# Side-chain replacements in an antibody Fv against a DUF357 protein

The target, a DUF357 domain-containing protein from a Micrarchaeota archaeon, possibly one domain of it: MQKSRAEKSLKKLYSRIDDSKSLGHHSRYPDVFNLAMQYAGDAAYYFKKEDYFSSFGCSDYAYGLLDALLILEGKKGDFPE

The starting heavy and light variable domains: VH: QVQLVQSGAEVKKPGASVKVSCKASGYTFTSQDIHWVRQAPGQGLEYMGWILLNNGITNYAQKFQGRVTMTRDTSISTVYMEVRRLRSDDTAVYYCATLYWNYSVWGQGTLVTVSS VL: DIVMTQSPSSLSASVGDRVTITCRASQNVYYLLHWYQHEPGKAPKLLIYAADKLQGGVTSRFSGSGSGTDFTLTISTLQPEDFATYYCLQDYKDPDTFGGGTKVDIK

Folding the sequences together gives this model.
């Protein structure tokens, strides 16, 4: 279901935001982190408006941005998907 | 830049209906919905619901389900909020707003007074 | 509906004081918690979005923290223009819900 996939993706994103903050990425990489947060806002908006396709796209992109920060610091394995 | 301009103050009797308009200008992609919030005298802000401008889909808070109707006229970028079967405790300032995560624009408020 | 409980409901403070207001959600709202300032006769004003992000044009005296169910708004050095009522708002689940408000009065 589009809703179920979008909801799962959004909750994974929230957890990854926690991971990034715990590592201080919001301070060290503010441009990337803030862009991810913009897309997180869009994902939440679209989810509430039942546009699950757009919600999923936004949350997946934001998740990828934060994953890249983990990869850059060699931390990807410390935070399993 | 988005501006929201509401219709003027209204005085109504119990049992009547009121319809408040909210005209949006300078609309942007990120402001596709209009929310309605009210504040009764001496009370806090109370959320009423939202309407999507592009397709007219609505969501009402449970307290207002069945008494509130929100509609839109996209040709004049205007939404309407109607409260039916008014009671004295519906006396409040009614606001329309865009309530996006990092973006918030409010109308000036419309005082609706319900008195016998 | 998600219930948002603010405390205190009111407080008295002097210019220069540090003020802390809390908001607790009845269920996890993640980061979808926003803070508004409301002065009588004016429309509400967004101060903090996504728990801790300062809205553009808002003085850095305001800061937010928390996630999940427990959230805090802090005014580091209270100014005369900060005497108002403050509301938290969750928009995680429909309907959006406001906290009961915290009125900040001059001492």
């Amino acid at each position: 279901m589009q809703k179920s996939r979008a909801e799962k993706s959004l909750k994974k994103l929230y957890s990854r935001i926690d991971d990034s903050k715990s590592l201080g990425h919001h301070s060290r990489y503010p441009d990337v982190f803030n862009l991810a947060m913009q897309y997180a806002g869009d994902a939440a908006y679209y989810f509430k408006k039942e546009d699950y396709f757009s919600s999923f796209g936004c949350s997946d992109y934001a998740y990828g941005l934060l994953d890249a920060l983990l990869i850059l610091e060699g931390k990807k394995g410390d935070f399993p998907e | 830049q988005v501006q929201l301009v509401q219709s003027g103050a209204e005085v109504k009797k119990p049992g009547a209906s009121v319809k408040v308009s909210c005209k949006a200008s300078g609309y942007t992609f990120t402001s596709q919905d209009i929310h309605w919030v009210r504040q009764a005298p001496g009370q806090g802000l109370e959320y009423m619901g939202w309407i999507l401008l592009n397709n007219g889909i609505t969501n009402y808070a449970q307290k207002f389900q069945g008494r509130v109707t929100m509609t839109r006229d996209t040709s004049i970028s205007t939404v309407y909020m109607e409260v039916r079967r008014l009671r004295s405790d519906d006396t409040a300032v009614y606001y329309c707003a865009t309530l996006y995560w990092n973006y918030s624009v409010w109308g000036q408020g419309t005082l609706v007074t319900v008195s016998s | 509906d998600i219930v948002m409980t603010q405390s205190p409901s009111s407080l008295s403070a002097s210019v220069g004081d540090r003020v802390t207001i809390t908001c607790r959600a009845s269920q996890n709202v993640y980061y979808l918690l926003h803070w508004y300032q409301h002065e009588p006769g004016k429309a509400p004003k967004l101060l903090i979005y996504a728990a801790d992000k300062l809205q553009g044009g808002v003085t850095s005296r305001f800061s937010g923290s928390g996630s999940g169910t427990d959230f805090t708004l802090t005014i580091s050095t209270l100014q005369p223009e900060d005497f108002a009522t403050y509301y938290c708002l969750q928009d995680y689940k429909d309907p959006d819900t406001f906290g009961g408000g915290t009125k900040v009065d001059i001492k």

The site is largely helical. The heavy chain meets the target from Met37 to Lys49, while the light chain reaches Tyr14 to Lys21, Asn34, Ala44 and Lys48. Numbering is sequential along each chain. All structures and binding effects here are computed predictions, not laboratory measurements. Each mutant is compared with the parent sequence, the best design up to that point.

## Heavy Asp33 to alanine, light Tyr31 to isoleucine, light Tyr92 to methionine

Heavy Asp33 forms a salt bridge with target Lys49. Light Tyr31 lies against target Ile17, Asp18 and Lys21, hydrogen-bonding to Asp18, and light Tyr92 grazes Lys11 and Lys48. Alanine, isoleucine and methionine in their respective places likely disfavor complex formation strongly. No reliable binding geometry emerges, and the three effects cannot be separated.

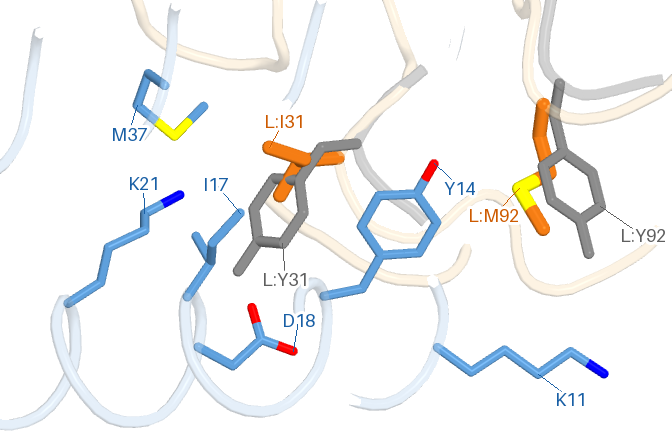
Light Tyr31 to isoleucine and Tyr92 to methionine (old side chains gray, new orange), with target residues including Tyr14, Ile17 and Asp18 in blue. Throughout, dashed lines are the polar contacts of just the one model drawn; a bond that most other predictions lack is treated as absent in the text.

## Glutamate in place of light Tyr31

This replacement alone removes the CDR-L1 ring and its hydrogen bond to target Asp18. It is predicted to render the binder far less potent, and the complex cannot be modelled with confidence. Glutamate probably covers Ile17 poorly and repels Asp18.

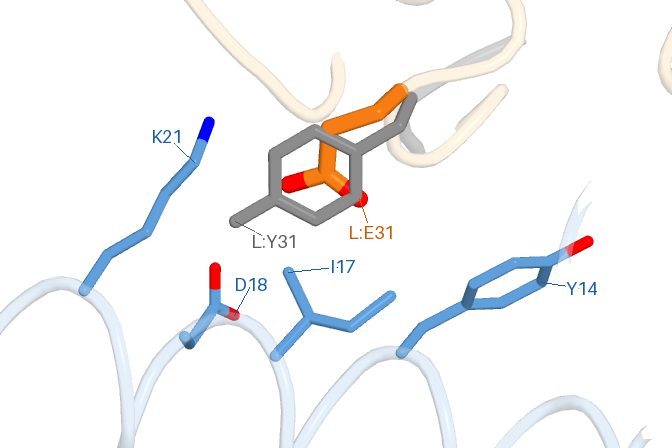
Glutamate at light 31, laid onto the parent's pose, with target Tyr14, Ile17, Asp18 and Lys21.

## Glutamate in place of heavy Asp33

This lengthens the CDR-H1 acid that pairs with target Lys49. One would expect the mutant to bind far more weakly than the parent sequence. Its placement on the target is uncertain. Since the charge is unchanged, the position appears sensitive to side-chain length.

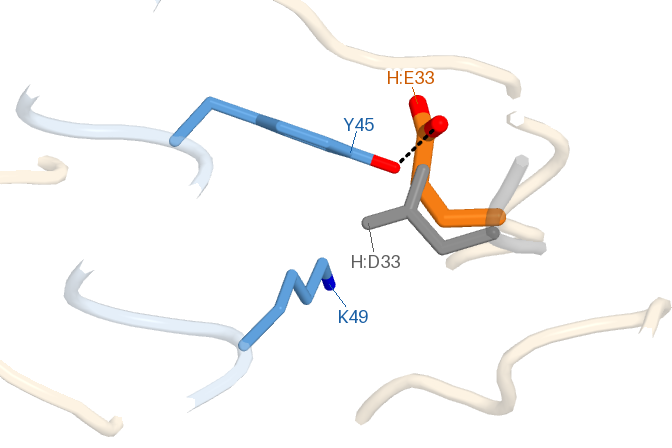
Heavy Asp33 to glutamate, with target Tyr45 and Lys49.

## Leucine in place of light Lys93

Lys93, in CDR-L3, has no consistent contact with the target. Leucine here likely favors complex formation, and the mutant becomes the parent sequence. Leu93 only brushes target Lys48, too little to explain the gain, though removing a positive charge near that lysine may help.

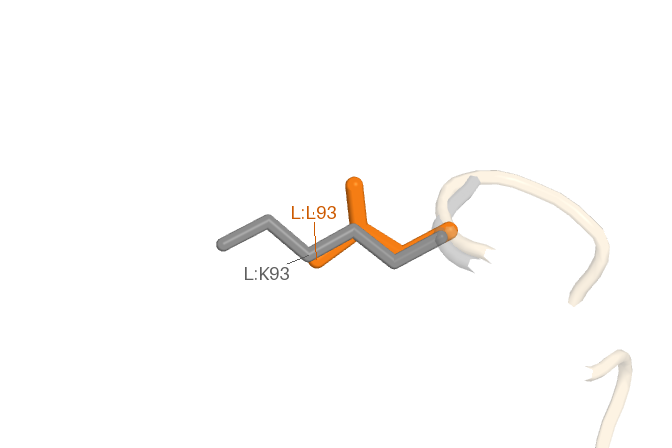
Light Lys93 to leucine, with no target residue close enough to draw.

## Light Tyr30 to phenylalanine, Asp91 to glutamine, Asp94 to glutamate

Light Tyr30 rests on target Tyr14. Light Asp91 makes a backbone hydrogen bond to target Lys48, and Asp94 a salt bridge. Together the replacements are predicted to render the binder much less potent. Yet all these interactions persist, and light Tyr92 gains Tyr14, so the contacts leave the loss unexplained.

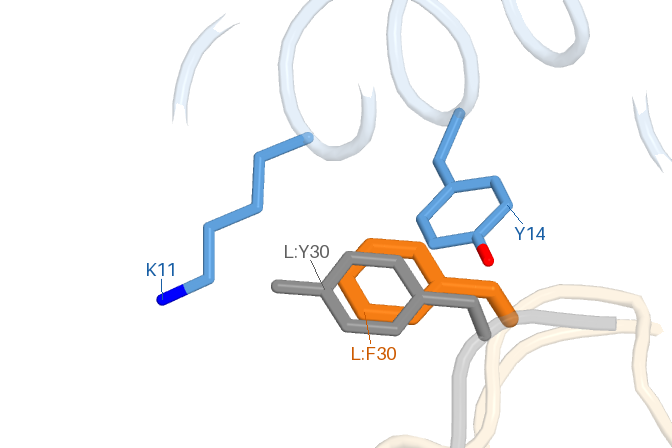
Light Tyr30 to phenylalanine, with target Lys11 and Tyr14.

## Lysine in place of light Tyr31

In the current parent sequence, Tyr31 sits against target Ile17. One would expect the lysine mutant to bind far more weakly. Again no dependable pose is found. With both charges faring badly here, the likelier need is tyrosine's broad ring and perhaps its hydroxyl.

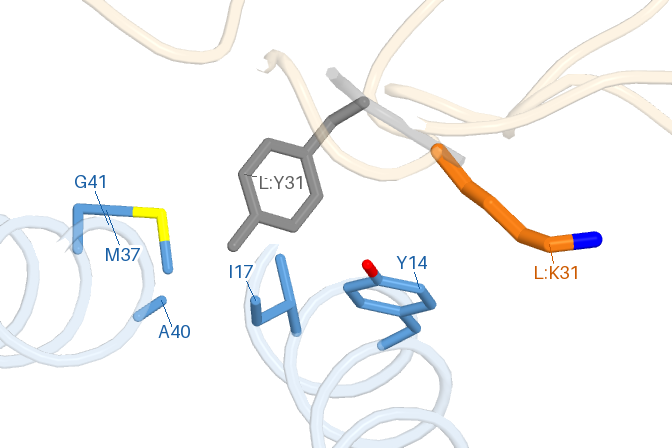
Light Tyr31 to lysine, with target residues including Tyr14, Ile17 and Met37.

## Lysine in place of light Tyr30

Tyr30 leans on target Tyr14. Lysine in its place likely disfavors complex formation. It still reaches Tyr14, as light Tyr92 now does, but light Leu32 loses target Ala44. A flexible, charged chain may be a poorer partner for Tyr14 than the original tyrosine.

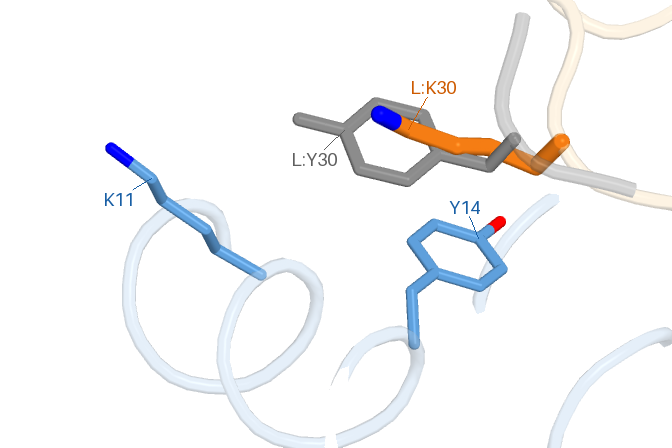
Light Tyr30 to lysine, with target Lys11 and Tyr14.

## Leucine in place of heavy Trp101

This CDR-H3 tryptophan covers target Met37, Gln38 and Gly41. Leucine is predicted to render the binder less potent. It keeps only Gly41. Glycine leaves an open patch on the helix, which a wide, flat indole presumably fills better.

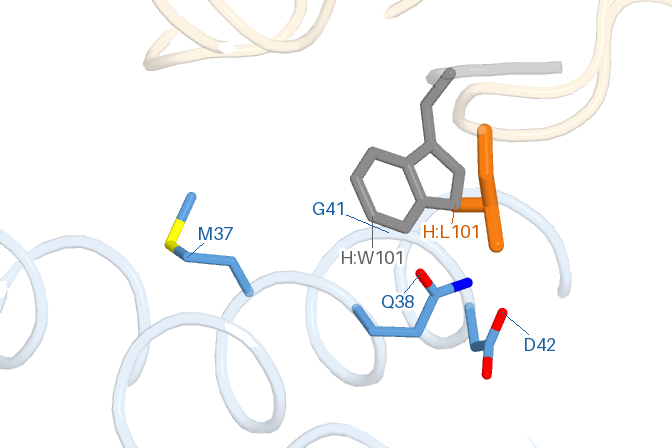
Heavy Trp101 to leucine, with target Met37, Gln38, Gly41 and Asp42.

## Valine in place of heavy Trp50

Trp50, in CDR-H2, lies along target Lys49. One would expect the valine mutant to bind much more weakly. Valine makes no lasting contact. Heavy Asp33 also loses its packing against Lys49 and Trp101 loses Gln38, although light Leu32 gains Tyr14. The indole probably holds Lys49 in position beside Asp33.

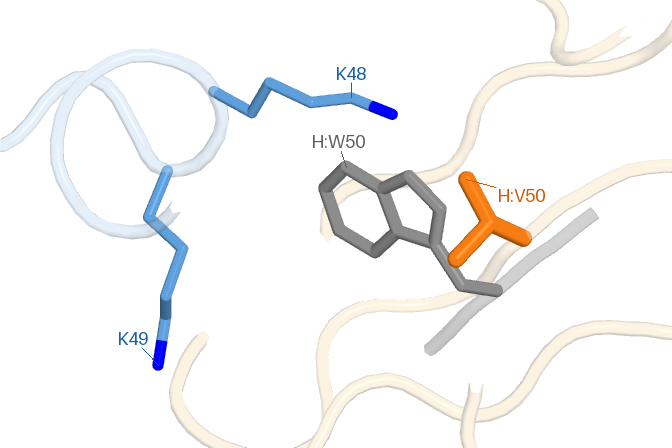
Heavy Trp50 to valine, with target Lys48 and Lys49.

## Heavy Ser31 to asparagine, light Lys53 to methionine, light Asp91 to serine

Heavy Ser31 has no stable target contact. Light Lys53, in CDR-L2, hydrogen-bonds to target Asn34, and light Asp91 makes its backbone bond to Lys48. The combination likely favors complex formation, and all three replacements enter the parent sequence.

Asn31 skims target Tyr45, Met53 settles against Phe33 and Met37, and Ser91 keeps the backbone bond. Heavy Trp101 trades Gln38 for Ala40 and Ala44, light Leu32 leaves Ala44, and light Tyr30 gains Lys11. The new nonpolar packing is a plausible contributor, but no replacement is tested alone.

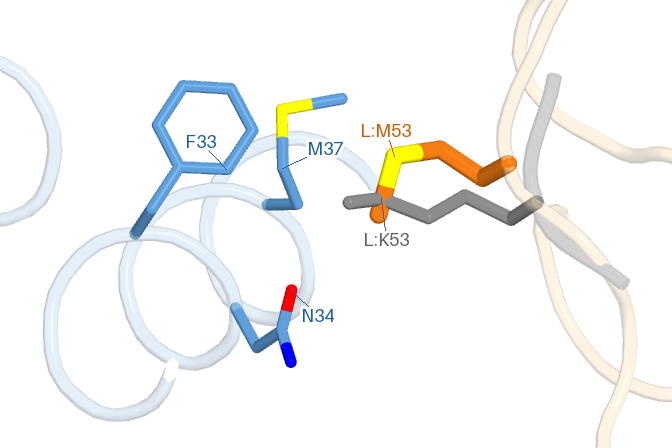
Light Lys53 to methionine, with target Phe33, Asn34 and Met37.

## Aspartate in place of light Met53

Met53 touches target Phe33 and Met37. Aspartate is predicted to render the binder less potent. It loses hold of the target, and nearby contacts shift, with heavy Trp101 leaving Ala44 and light Tyr30 leaving Lys11. A short, charged group seems ill suited to this hydrophobic patch.

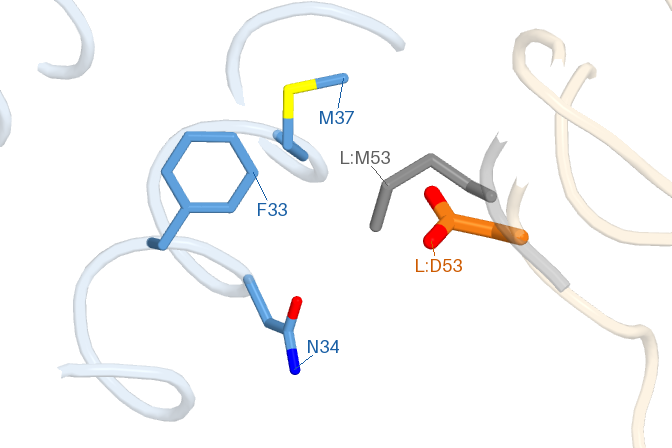
Light Met53 to aspartate, with target Phe33, Asn34 and Met37.

## Leucine in place of heavy Phe29

Phe29, in CDR-H1, makes no regular target contact. One would expect the mutant to bind about as tightly as the parent sequence, which is retained. Leucine also stays clear of the target, probably explaining the indifference.

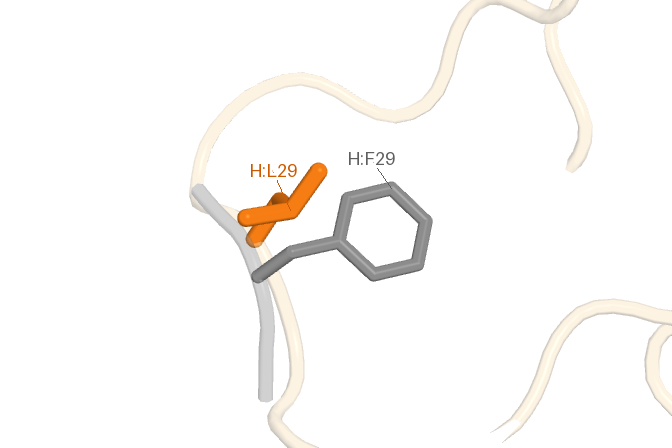
Heavy Phe29 to leucine, with no target residue close enough to draw.

## Heavy Tyr100 to phenylalanine, light Tyr30 to tryptophan, light Asp94 to tyrosine

Heavy Tyr100 contacts target Tyr45 and Asp42, hydrogen-bonding to the latter. Light Tyr30 meets Lys11 and Tyr14, and light Asp94 pairs with Lys48. These replacements together likely disfavor complex formation strongly. Phe100 keeps only Tyr45, Trp30 keeps both partners, and Tyr94 scarcely reaches Lys48. The lost salt bridge is a reasonable suspect, though it is not isolated.

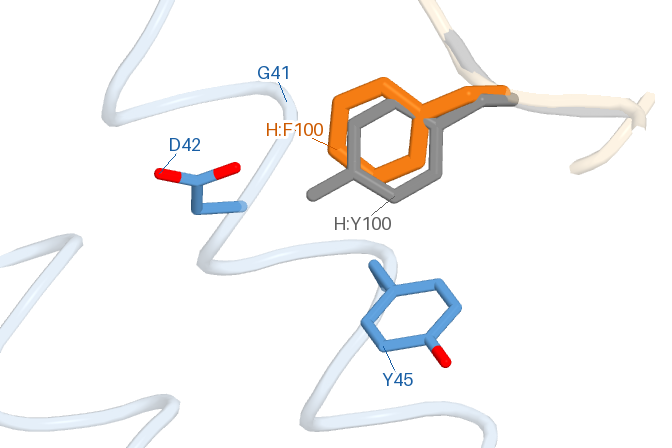
Heavy Tyr100 to phenylalanine, with target Gly41, Asp42 and Tyr45.

## Alanine in place of light Leu32

Leu32, in CDR-L1, now rests against target Tyr14. Alanine is predicted to render the binder more potent, and this mutant becomes the parent sequence. Ala32 has no persistent contact itself, but light Tyr31 gains Lys21 and Met53 gains Asn34, while heavy Trp101 loses Met37. Less bulk may let the neighboring residues seat better.

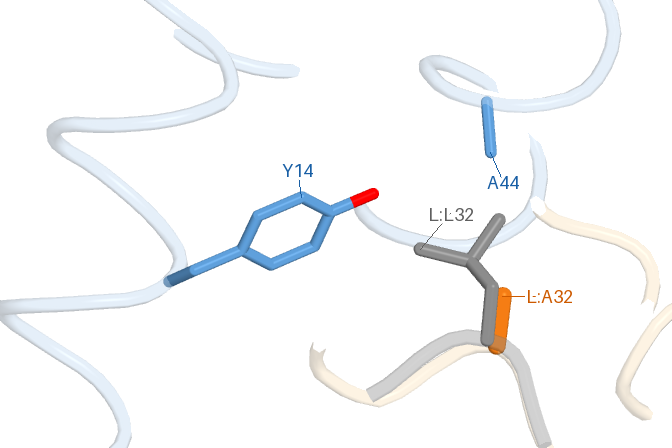
Light Leu32 to alanine, with target Tyr14 and Ala44.

## Lysine in place of heavy Tyr100

In this parent sequence, Tyr100 lies against target Tyr45 without the Asp42 hydrogen bond. One would expect the lysine mutant to bind about as tightly, and it is not carried forward. Lysine keeps the Tyr45 contact, suggesting that its long chain can stand in for the ring.

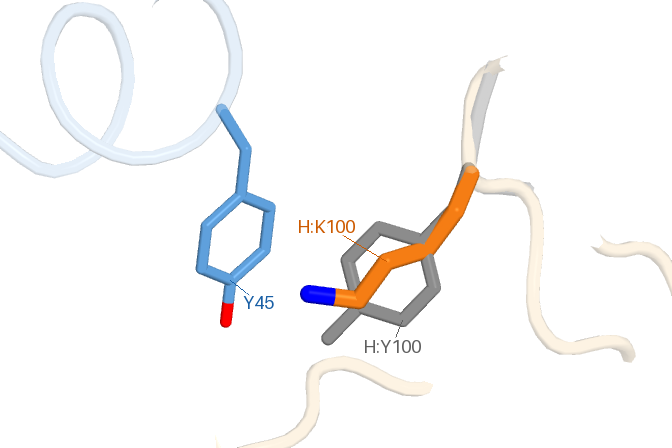
Heavy Tyr100 to lysine, with target Tyr45.

## The resulting design and what the target wants

The best design carries heavy Asn31 and light Ala32, Met53, Ser91 and Leu93. It is predicted to bind far better than the start, with a confidently modelled interface.

Its sequence: VH: QVQLVQSGAEVKKPGASVKVSCKASGYTFTNQDIHWVRQAPGQGLEYMGWILLNNGITNYAQKFQGRVTMTRDTSISTVYMEVRRLRSDDTAVYYCATLYWNYSVWGQGTLVTVSS VL: DIVMTQSPSSLSASVGDRVTITCRASQNVYYALHWYQHEPGKAPKLLIYAADMLQGGVTSRFSGSGSGTDFTLTISTLQPEDFATYYCLQSYLDPDTFGGGTKVDIK

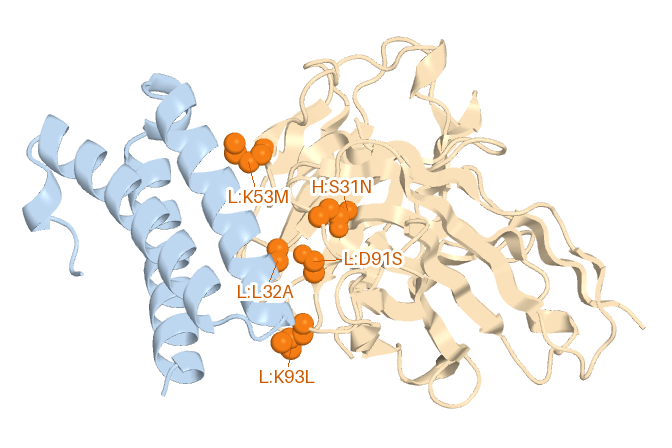
The final complex, target pale blue and binder pale orange, with side chains that differ from the start as orange spheres.

The predictions favor acids facing the target's lysines. Target Lys49 takes a short aspartate at heavy 33, flanked by heavy Trp50 and Leu52. Target Lys48 pairs with light Asp94 and Asp96 and the backbone at light 91, and target Lys21 pairs with light Asp52, though Asp52 and Asp96 are never varied.

They also favor aromatic cover on the helices: light Tyr31 over Ile17 and Asp18, light Tyr30 against Tyr14, and heavy Trp101 over Ala40, Gly41 and Ala44. Methionine suits light 53 beside Phe33 and Met37, a small side chain suits light 32, and leucine is preferred to lysine at light 93. Heavy 29 tolerates leucine and heavy 100 tolerates lysine.

The predictions argue against charge at light 31, lysine at light 30, aspartate at light 53, lengthening heavy Asp33, and shrinking either heavy Trp50 or Trp101.